# Editing a helical minibinder against a DinB superfamily protein

The site on this DinB superfamily protein from Balneolaceae posed a problem of mixed chemistry. Its helices displayed aliphatic side chains and tyrosines among acidic and basic residues, so a binder had to cover nonpolar surface while accommodating nearby charges.

Target sequence: MDIKQSQIDSLIDDVAYLEHEAEALKYVIESVPYDESPEGGRSISEILLYLDHAQQNYYRRVIEDAFKSVRPINLNAYSRPEDTFEVDEDLLKDIQKLLYKISKHRVALLNLIKNIQLIDWEREISRGKETLTLYEFVNQMVRKERSTLKEIADLVMAYQNSKQVQREMQSRNPDQ

Starting minibinder, 63 residues: DDEEILKIVKALLKIAIKELKKLKKKKDGPEAIEALKDIIKFLLLYLMRYGYYVQKKKQRKEK

Structure prediction before any mutation:
Amino acid sequence: MDIKQSQIDSLIDDVAYLEHEAEALKYVIESVPYDESPEGGRSISEILLYLDHAQQNYYRRVIEDAFKSVRPINLNAYSRPEDTFEVDEDLLKDIQKLLYKISKHRVALLNLIKNIQLIDWEREISRGKETLTLYEFVNQMVRKERSTLKEIADLVMAYQNSKQVQREMQSRNPDQ
Amino acid sequence: DDEEILKIVKALLKIAIKELKKLKKKKDGPEAIEALKDIIKFLLLYLMRYGYYVQKKKQRKEK
Repeated sequence: MDIKQSQIDSLIDDVAYLEHEAEALKYVIESVPYDESPEGGRSISEILLYLDHAQQNYYRRVIEDAFKSVRPINLNAYSRPEDTFEVDEDLLKDIQKLLYKISKHRVALLNLIKNIQLIDWEREISRGKETLTLYEFVNQMVRKERSTLKEIADLVMAYQNSKQVQREMQSRNPDQ
Repeated sequence: DDEEILKIVKALLKIAIKELKKLKKKKDGPEAIEALKDIIKFLLLYLMRYGYYVQKKKQRKEK
């Protein structure tokens, strides 16, 4: 089945939007406990650090190689992001620098993706006996990122709900 | 529809960020700056959660 230019345009738009979300977070993240880990989970800053690690050290690498390679590439030759991830304590503590890096790295990835010709989006990527097109691989990246961003949004909303309950309890205890 | 709503939210978020940068650069209207941050937060949270549902709907249709 042939991939249409309209599908590519839609995918490029989906890829581009992380840059805007990272920019928006710069202005609202300070009012959120971004360094607090929920029970059994990751903090917002840990999630963001992992997201940046994955885009730079896995997705960028695979996409670039798939675009440039004469032969289909094999994902088994690439270390998975979860296996190479190391917590960067300095970035974990500097949320503004982390968000700047996410945005900068996404702009670079977007520029790479915009240069991929329509025919090249059908290039094969394999993992053992499974194959997918470059188009499908980038769509999988977007889907995983949407899930990751929803996780962040849910944490922000949980914090806000907890604060609202706290304020209501305080207002029921009048000083006058 | 769903995708049209997301396009509008994306556009509004970009506009709100541009306006916030202008206000911060002028160091003018601290109440306006805080209101705009609240708007950005609302749009961002809406985008992150609703965008997830739209992507899941696209994935189901493509299968």

All structures and binding outcomes here came from computation, not experiment. Each variant was made from and compared with the template, the best design up to that point.

## p.Lys10Trp + p.Lys37Val

Predicted binding was unchanged by p.Lys10Trp + p.Lys37Val. In binder helix 1, Trp10 kept the lysine's contact with target Tyr17 and added His20. In helix 2, Val37 settled against target Val28, which the lysine had only grazed. Losses elsewhere, including binder Lys14 on target His20, may have offset these gains. The starting design remained the template.

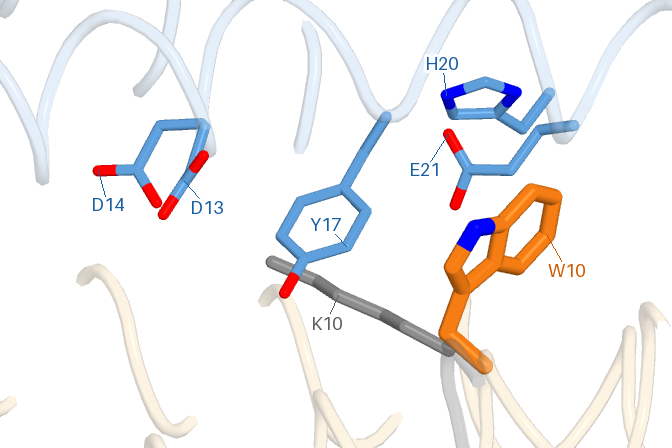
Binder p.Lys10Trp, with the old side chain gray, the new one orange, and target residues including Tyr17 and His20 blue. Only one of the repeated predictions is pictured each time, with dashes for its possible hydrogen bonds; the description keeps to bonds found in a majority of the models.

## p.Leu45Phe + p.Arg49Glu

The variant p.Leu45Phe + p.Arg49Glu scored level with the template and was not kept. In helix 2, the larger Phe45 reached target Leu25 and Val28 but left Met157. Glu49 exchanged a salt bridge with target Asp154 for one with Lys150, while bringing its negative charge close to Asp154. These trades plausibly cancelled out.

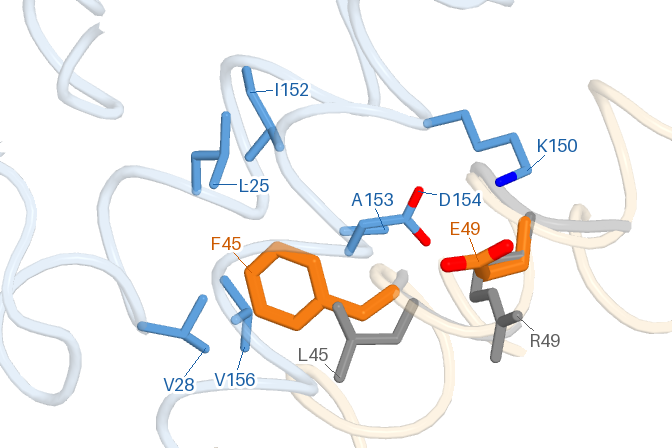
Binder p.Leu45Phe + p.Arg49Glu with target Leu25, Val28, Lys150 and Asp154.

## p.Leu44Ile + p.Gln55Ala

Predicted affinity was lower for p.Leu44Ile + p.Gln55Ala. Ile44, branched nearer the backbone than leucine, retained target Glu21 and Ala24 but lost Leu25. Further along helix 2, Ala55 was too short to reproduce the glutamine's packing against target Val142 and Arg146. Either loss could have mattered, and both edits were dropped.

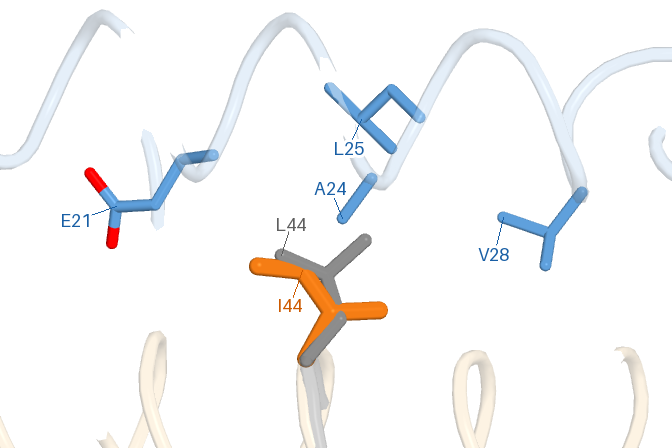
Binder p.Leu44Ile with target Glu21, Ala24, Leu25 and Val28.

## p.Leu13Glu + p.Arg49His

With p.Leu13Glu + p.Arg49His, the modelled interface held steady, and the template stayed. Glu13 lay against target Ala24 as leucine had. His49 replaced the salt bridge to target Asp154 with a hydrogen bond, kept Ala153 and Met157, and added Lys150, suggesting that arginine was dispensable here.

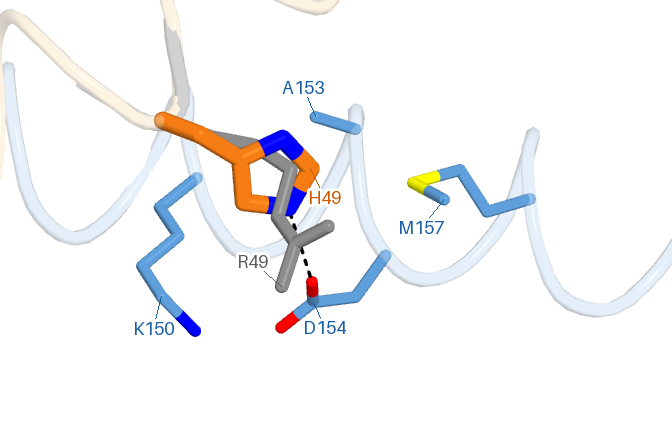
Binder p.Arg49His with target Lys150, Ala153, Asp154 and Met157.

## p.Lys14Tyr + p.Lys21Phe

The pair p.Lys14Tyr + p.Lys21Phe was expected to hurt binding and was discarded. Tyr14 lost the lysine's contact with target His20. Phe21 could not form the salt bridge to target Glu23 and only brushed Tyr27. Neither rigid ring appeared to reach the surface as the flexible lysines had.

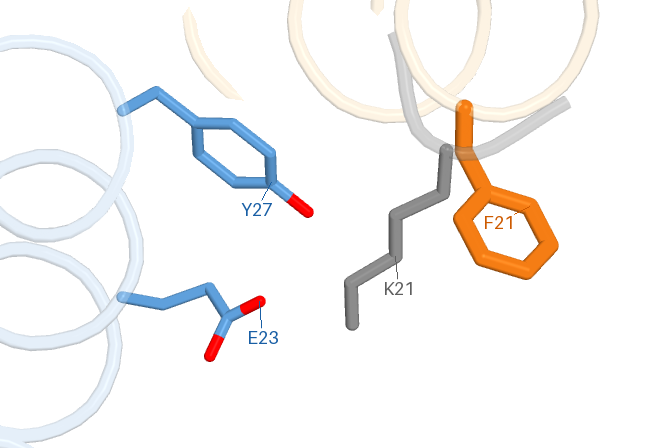
Binder p.Lys21Phe with target Glu23 and Tyr27.

## p.Leu20Asn + p.Leu44Ala

The modelled interface deteriorated with p.Leu20Asn + p.Leu44Ala, so neither edit was kept. Asn20 stayed on target Tyr27 and added a hydrogen bond, but Ala44 gave up the leucine's packing across target Glu21, Ala24 and Leu25. Binder Ile40 and Lys41 also slipped off target Val28. Thinner nonpolar packing was a likely cause, despite new contacts nearby.

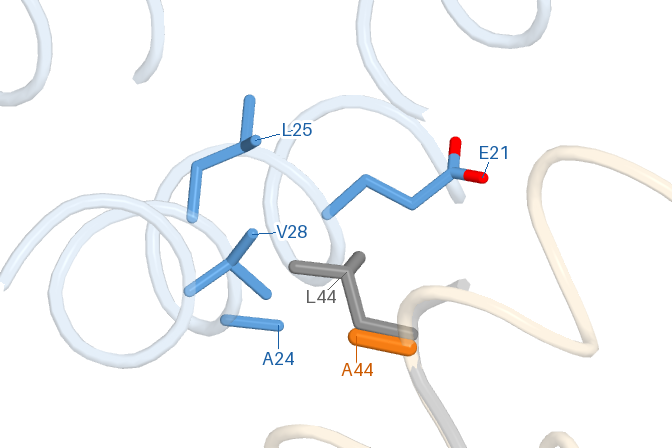
Binder p.Leu44Ala with target Glu21, Ala24, Leu25 and Val28.

## p.Lys41Ala + p.Arg49Lys

Introducing p.Lys41Ala + p.Arg49Lys left predicted binding about the same, and the template stood. Ala41 still touched target Val28 but lost the hydrogen bond to Ser31. Lys49 preserved the salt bridge to target Asp154, although it left Ala153 and approached the like-charged Lys150. The lost hydrogen bond therefore seemed nonessential.

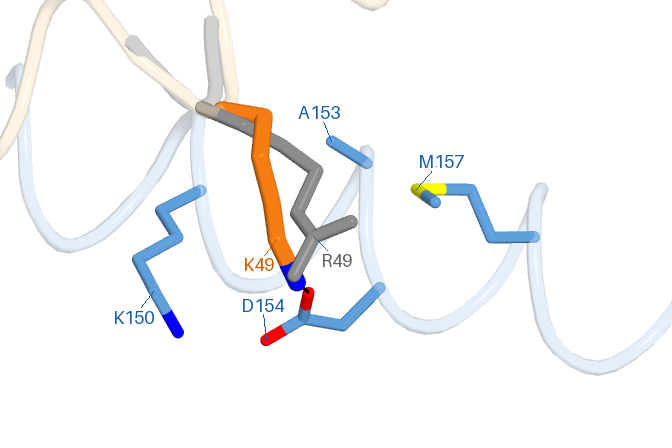
Binder p.Arg49Lys with target Lys150, Ala153, Asp154 and Met157.

## p.Lys37Asp + p.Leu47Asn

The variant p.Lys37Asp + p.Leu47Asn scored far below the template and was set aside. Binder position 37 hardly met the target before or after. Leu47 had rested on target Tyr17 and Glu21, whereas Asn47 hydrogen-bonded to Tyr17 and lost Glu21. Other binder contacts with target Glu23, Ala24 and Tyr27 also vanished. The cost of removing water from a polar amide may have contributed, though the edits were not separated.

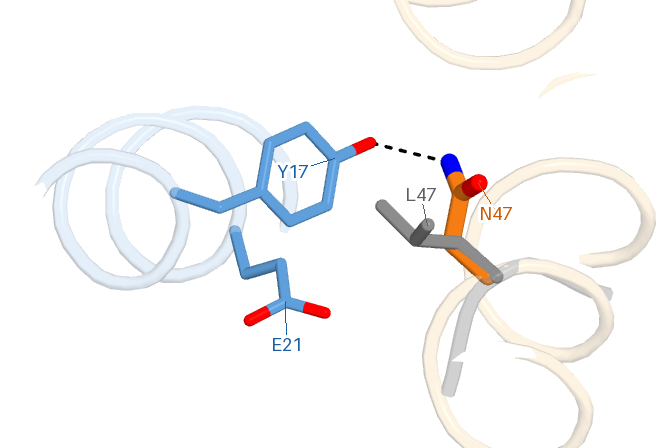
Binder p.Leu47Asn with target Tyr17 and Glu21.

## p.Lys14Ile + p.Leu45Thr

Predicted affinity was higher for p.Lys14Ile + p.Leu45Thr, which became the template. Ile14 met target His20 as lysine had, now with an uncharged side chain. The smaller Thr45 kept target Ala153 and Val156 but released Met157. A more nonpolar partner may have suited the histidine, but no new contact explained the gain, and neither edit was tested alone.

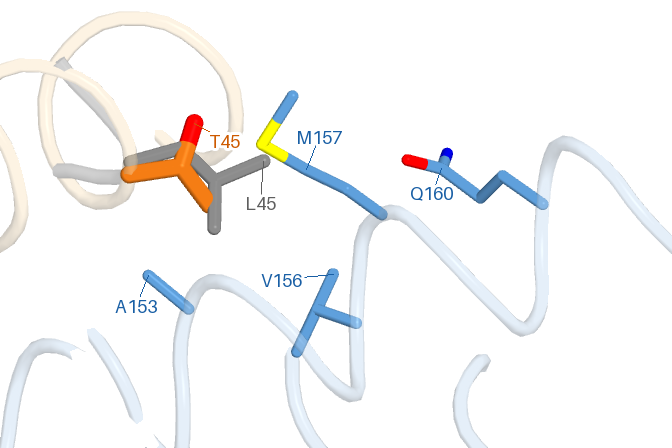
Binder p.Leu45Thr with target Ala153, Val156, Met157 and Gln160.

## p.Ile14Leu + p.Leu47Tyr

Together, p.Ile14Leu + p.Leu47Tyr reduced predicted binding and were not carried forward. Leu14 remained on target His20, while Tyr47 kept target Tyr17 and Glu21 and extended to Arg146. However, binder Lys10, Ile17 and Lys58 lost contact with target His20, Tyr27 and Ser10, respectively. Accommodating the ring may have shifted the binder.

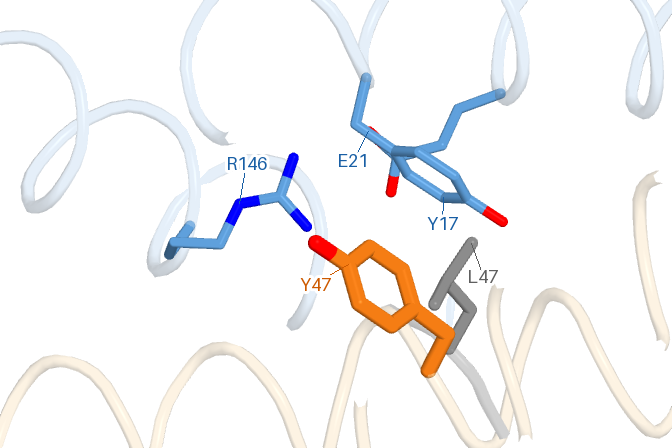
Binder p.Leu47Tyr with target Tyr17, Glu21 and Arg146.

## p.Lys37Tyr + p.Lys58Glu

The edits p.Lys37Tyr + p.Lys58Glu scored below the template and were dropped. Tyr37 made fuller contact with target Tyr27 than lysine had. Glu58, however, lost both the salt bridge to target Asp14 and the hydrogen bond to Ser10. An acidic side chain was probably a poor match for that aspartate.

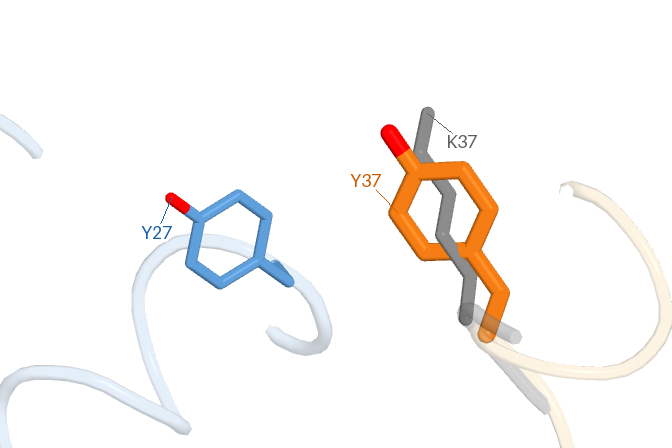
Binder p.Lys37Tyr with target Tyr27.

## p.Leu6Gln + p.Glu62Phe

With p.Leu6Gln + p.Glu62Phe, predicted affinity was lower, and the template was retained. Gln6 rested on target Tyr17, which leucine had only skimmed. Near the binder's C terminus, Glu62 had grazed target Tyr135, and Phe62 found no stable partner. The contacts offered no clear explanation.

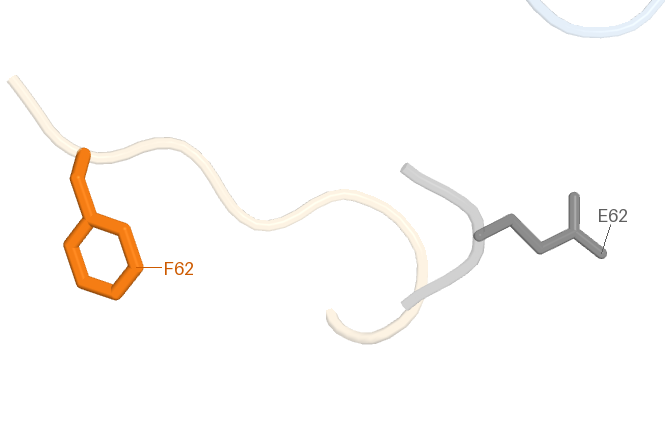
Binder p.Glu62Phe, with the old binder overlaid on the new pose and no target residue near enough to draw.

## p.Lys10Trp + p.Ile17Pro

The combination p.Lys10Trp + p.Ile17Pro was expected neither to help nor to hurt, and was not adopted. Trp10 added packing against target Asp13 and Ala16 and a hydrogen bond to His20. Pro17 kept target Ala24 and Tyr27 but lost Glu23, as did binder Lys21. Proline tends to disturb helices, which may have offset any benefit from the indole.

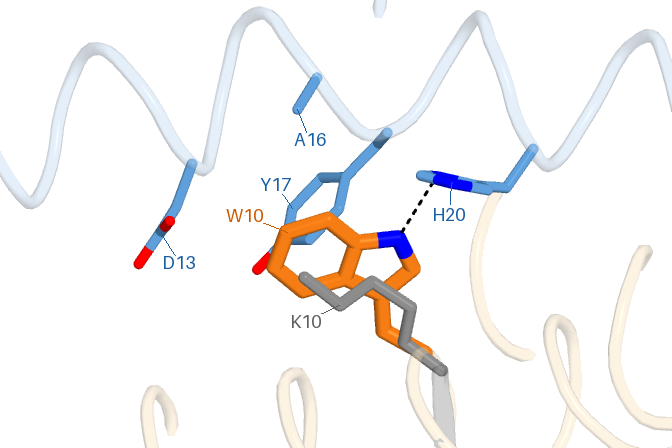
Binder p.Lys10Trp with target Asp13, Ala16, Tyr17 and His20.

## p.Tyr46Lys + p.Arg49Ile

The modelled interface improved with p.Tyr46Lys + p.Arg49Ile, making this variant the template. Binder position 46 had no lasting target contact in either form. Ile49 gave up the salt bridge to target Asp154 but kept Ala153 and Met157, and binder Met48 moved from target Leu25 to Ile152. A compact hydrophobic residue plausibly suited this nonpolar patch, although Lys46 could have contributed indirectly.

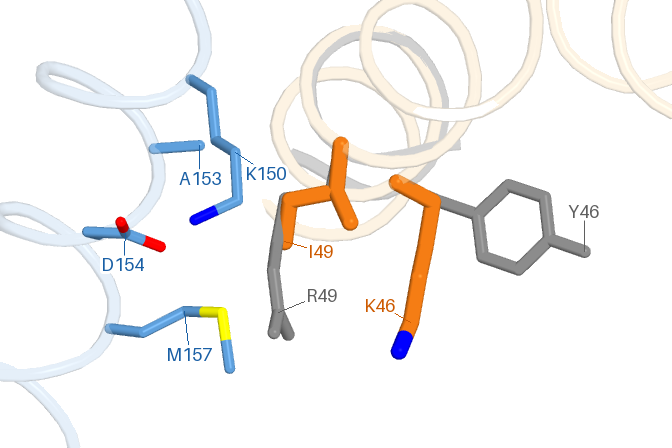
Binder p.Tyr46Lys + p.Arg49Ile with target Lys150, Ala153, Asp154 and Met157.

## p.Lys58Val + p.Gln59Val

Predicted binding was reduced by p.Lys58Val + p.Gln59Val, and neither edit was retained. Val59 preserved the glutamine's contact with target Arg143, but Val58 lost the salt bridge to target Asp14. Binder Ile17 also left target Glu23 and Tyr27. The result again suggested a role for Lys58, although adjacent valines may also have weakened the helix.

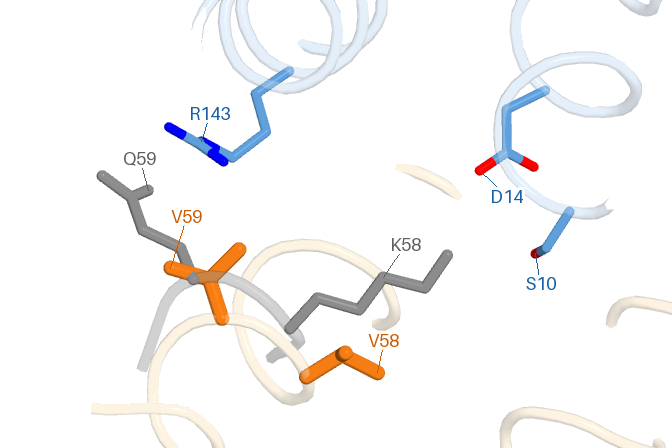
Binder p.Lys58Val + p.Gln59Val with target Ser10, Asp14 and Arg143.

## p.Leu6Phe + p.Ile17Val

The variant p.Leu6Phe + p.Ile17Val scored below the template and was discarded. Leu6 lay against target Tyr17 in this template, and Phe6 lost that contact. The shorter Val17 kept target Ala24 and Tyr27 but no longer reached Glu23, while binder Ile40 left target Ala24. Either edit might have loosened the packing.

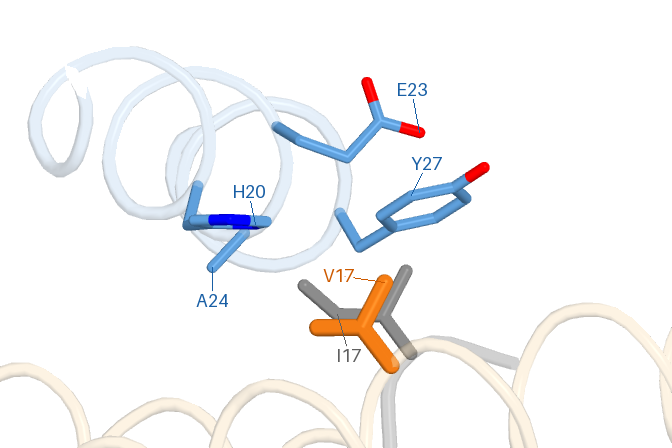
Binder p.Ile17Val with target His20, Glu23, Ala24 and Tyr27.

## p.Lys14Ile + p.Leu45Thr + p.Tyr46Lys + p.Arg49Ile

The best design carried these four edits. It scored far above the starting design, and its interface was predicted with confidence.

Final sequence: DDEEILKIVKALLIIAIKELKKLKKKKDGPEAIEALKDIIKFLLTKLMIYGYYVQKKKQRKEK

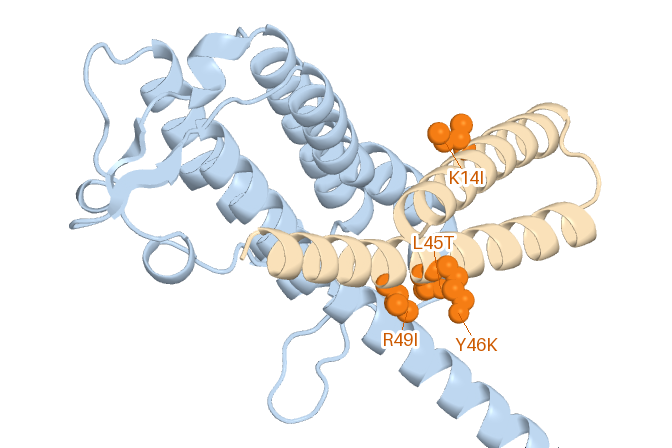
The whole final complex, with the target pale blue, the binder pale orange and the side chains that differ from the start as orange spheres.

The predictions favored aliphatic packing flanked by charge pairs, although paired edits left each position's role an inference. On helix 2, they favored Leu44 against target Glu21, Ala24 and Leu25, and Leu47 against target Tyr17 and Glu21. Around target Ala153, the preferred design placed a small Thr45 beside nonpolar Met48 and Ile49. On helix 1, Ile14 covered target His20, and Ile17 spanned target Glu23, Ala24 and Tyr27.

Among charges, the predictions favored keeping binder Lys21 opposite target Glu23 and binder Lys58 opposite target Asp14, whereas the salt bridge from position 49 was expendable. They argued against shrinking or rebranching binder Leu44, putting a polar or bulky residue at 47, and removing either of those lysines. No variant that introduced an aromatic ring scored above its template, even when the ring gained contacts.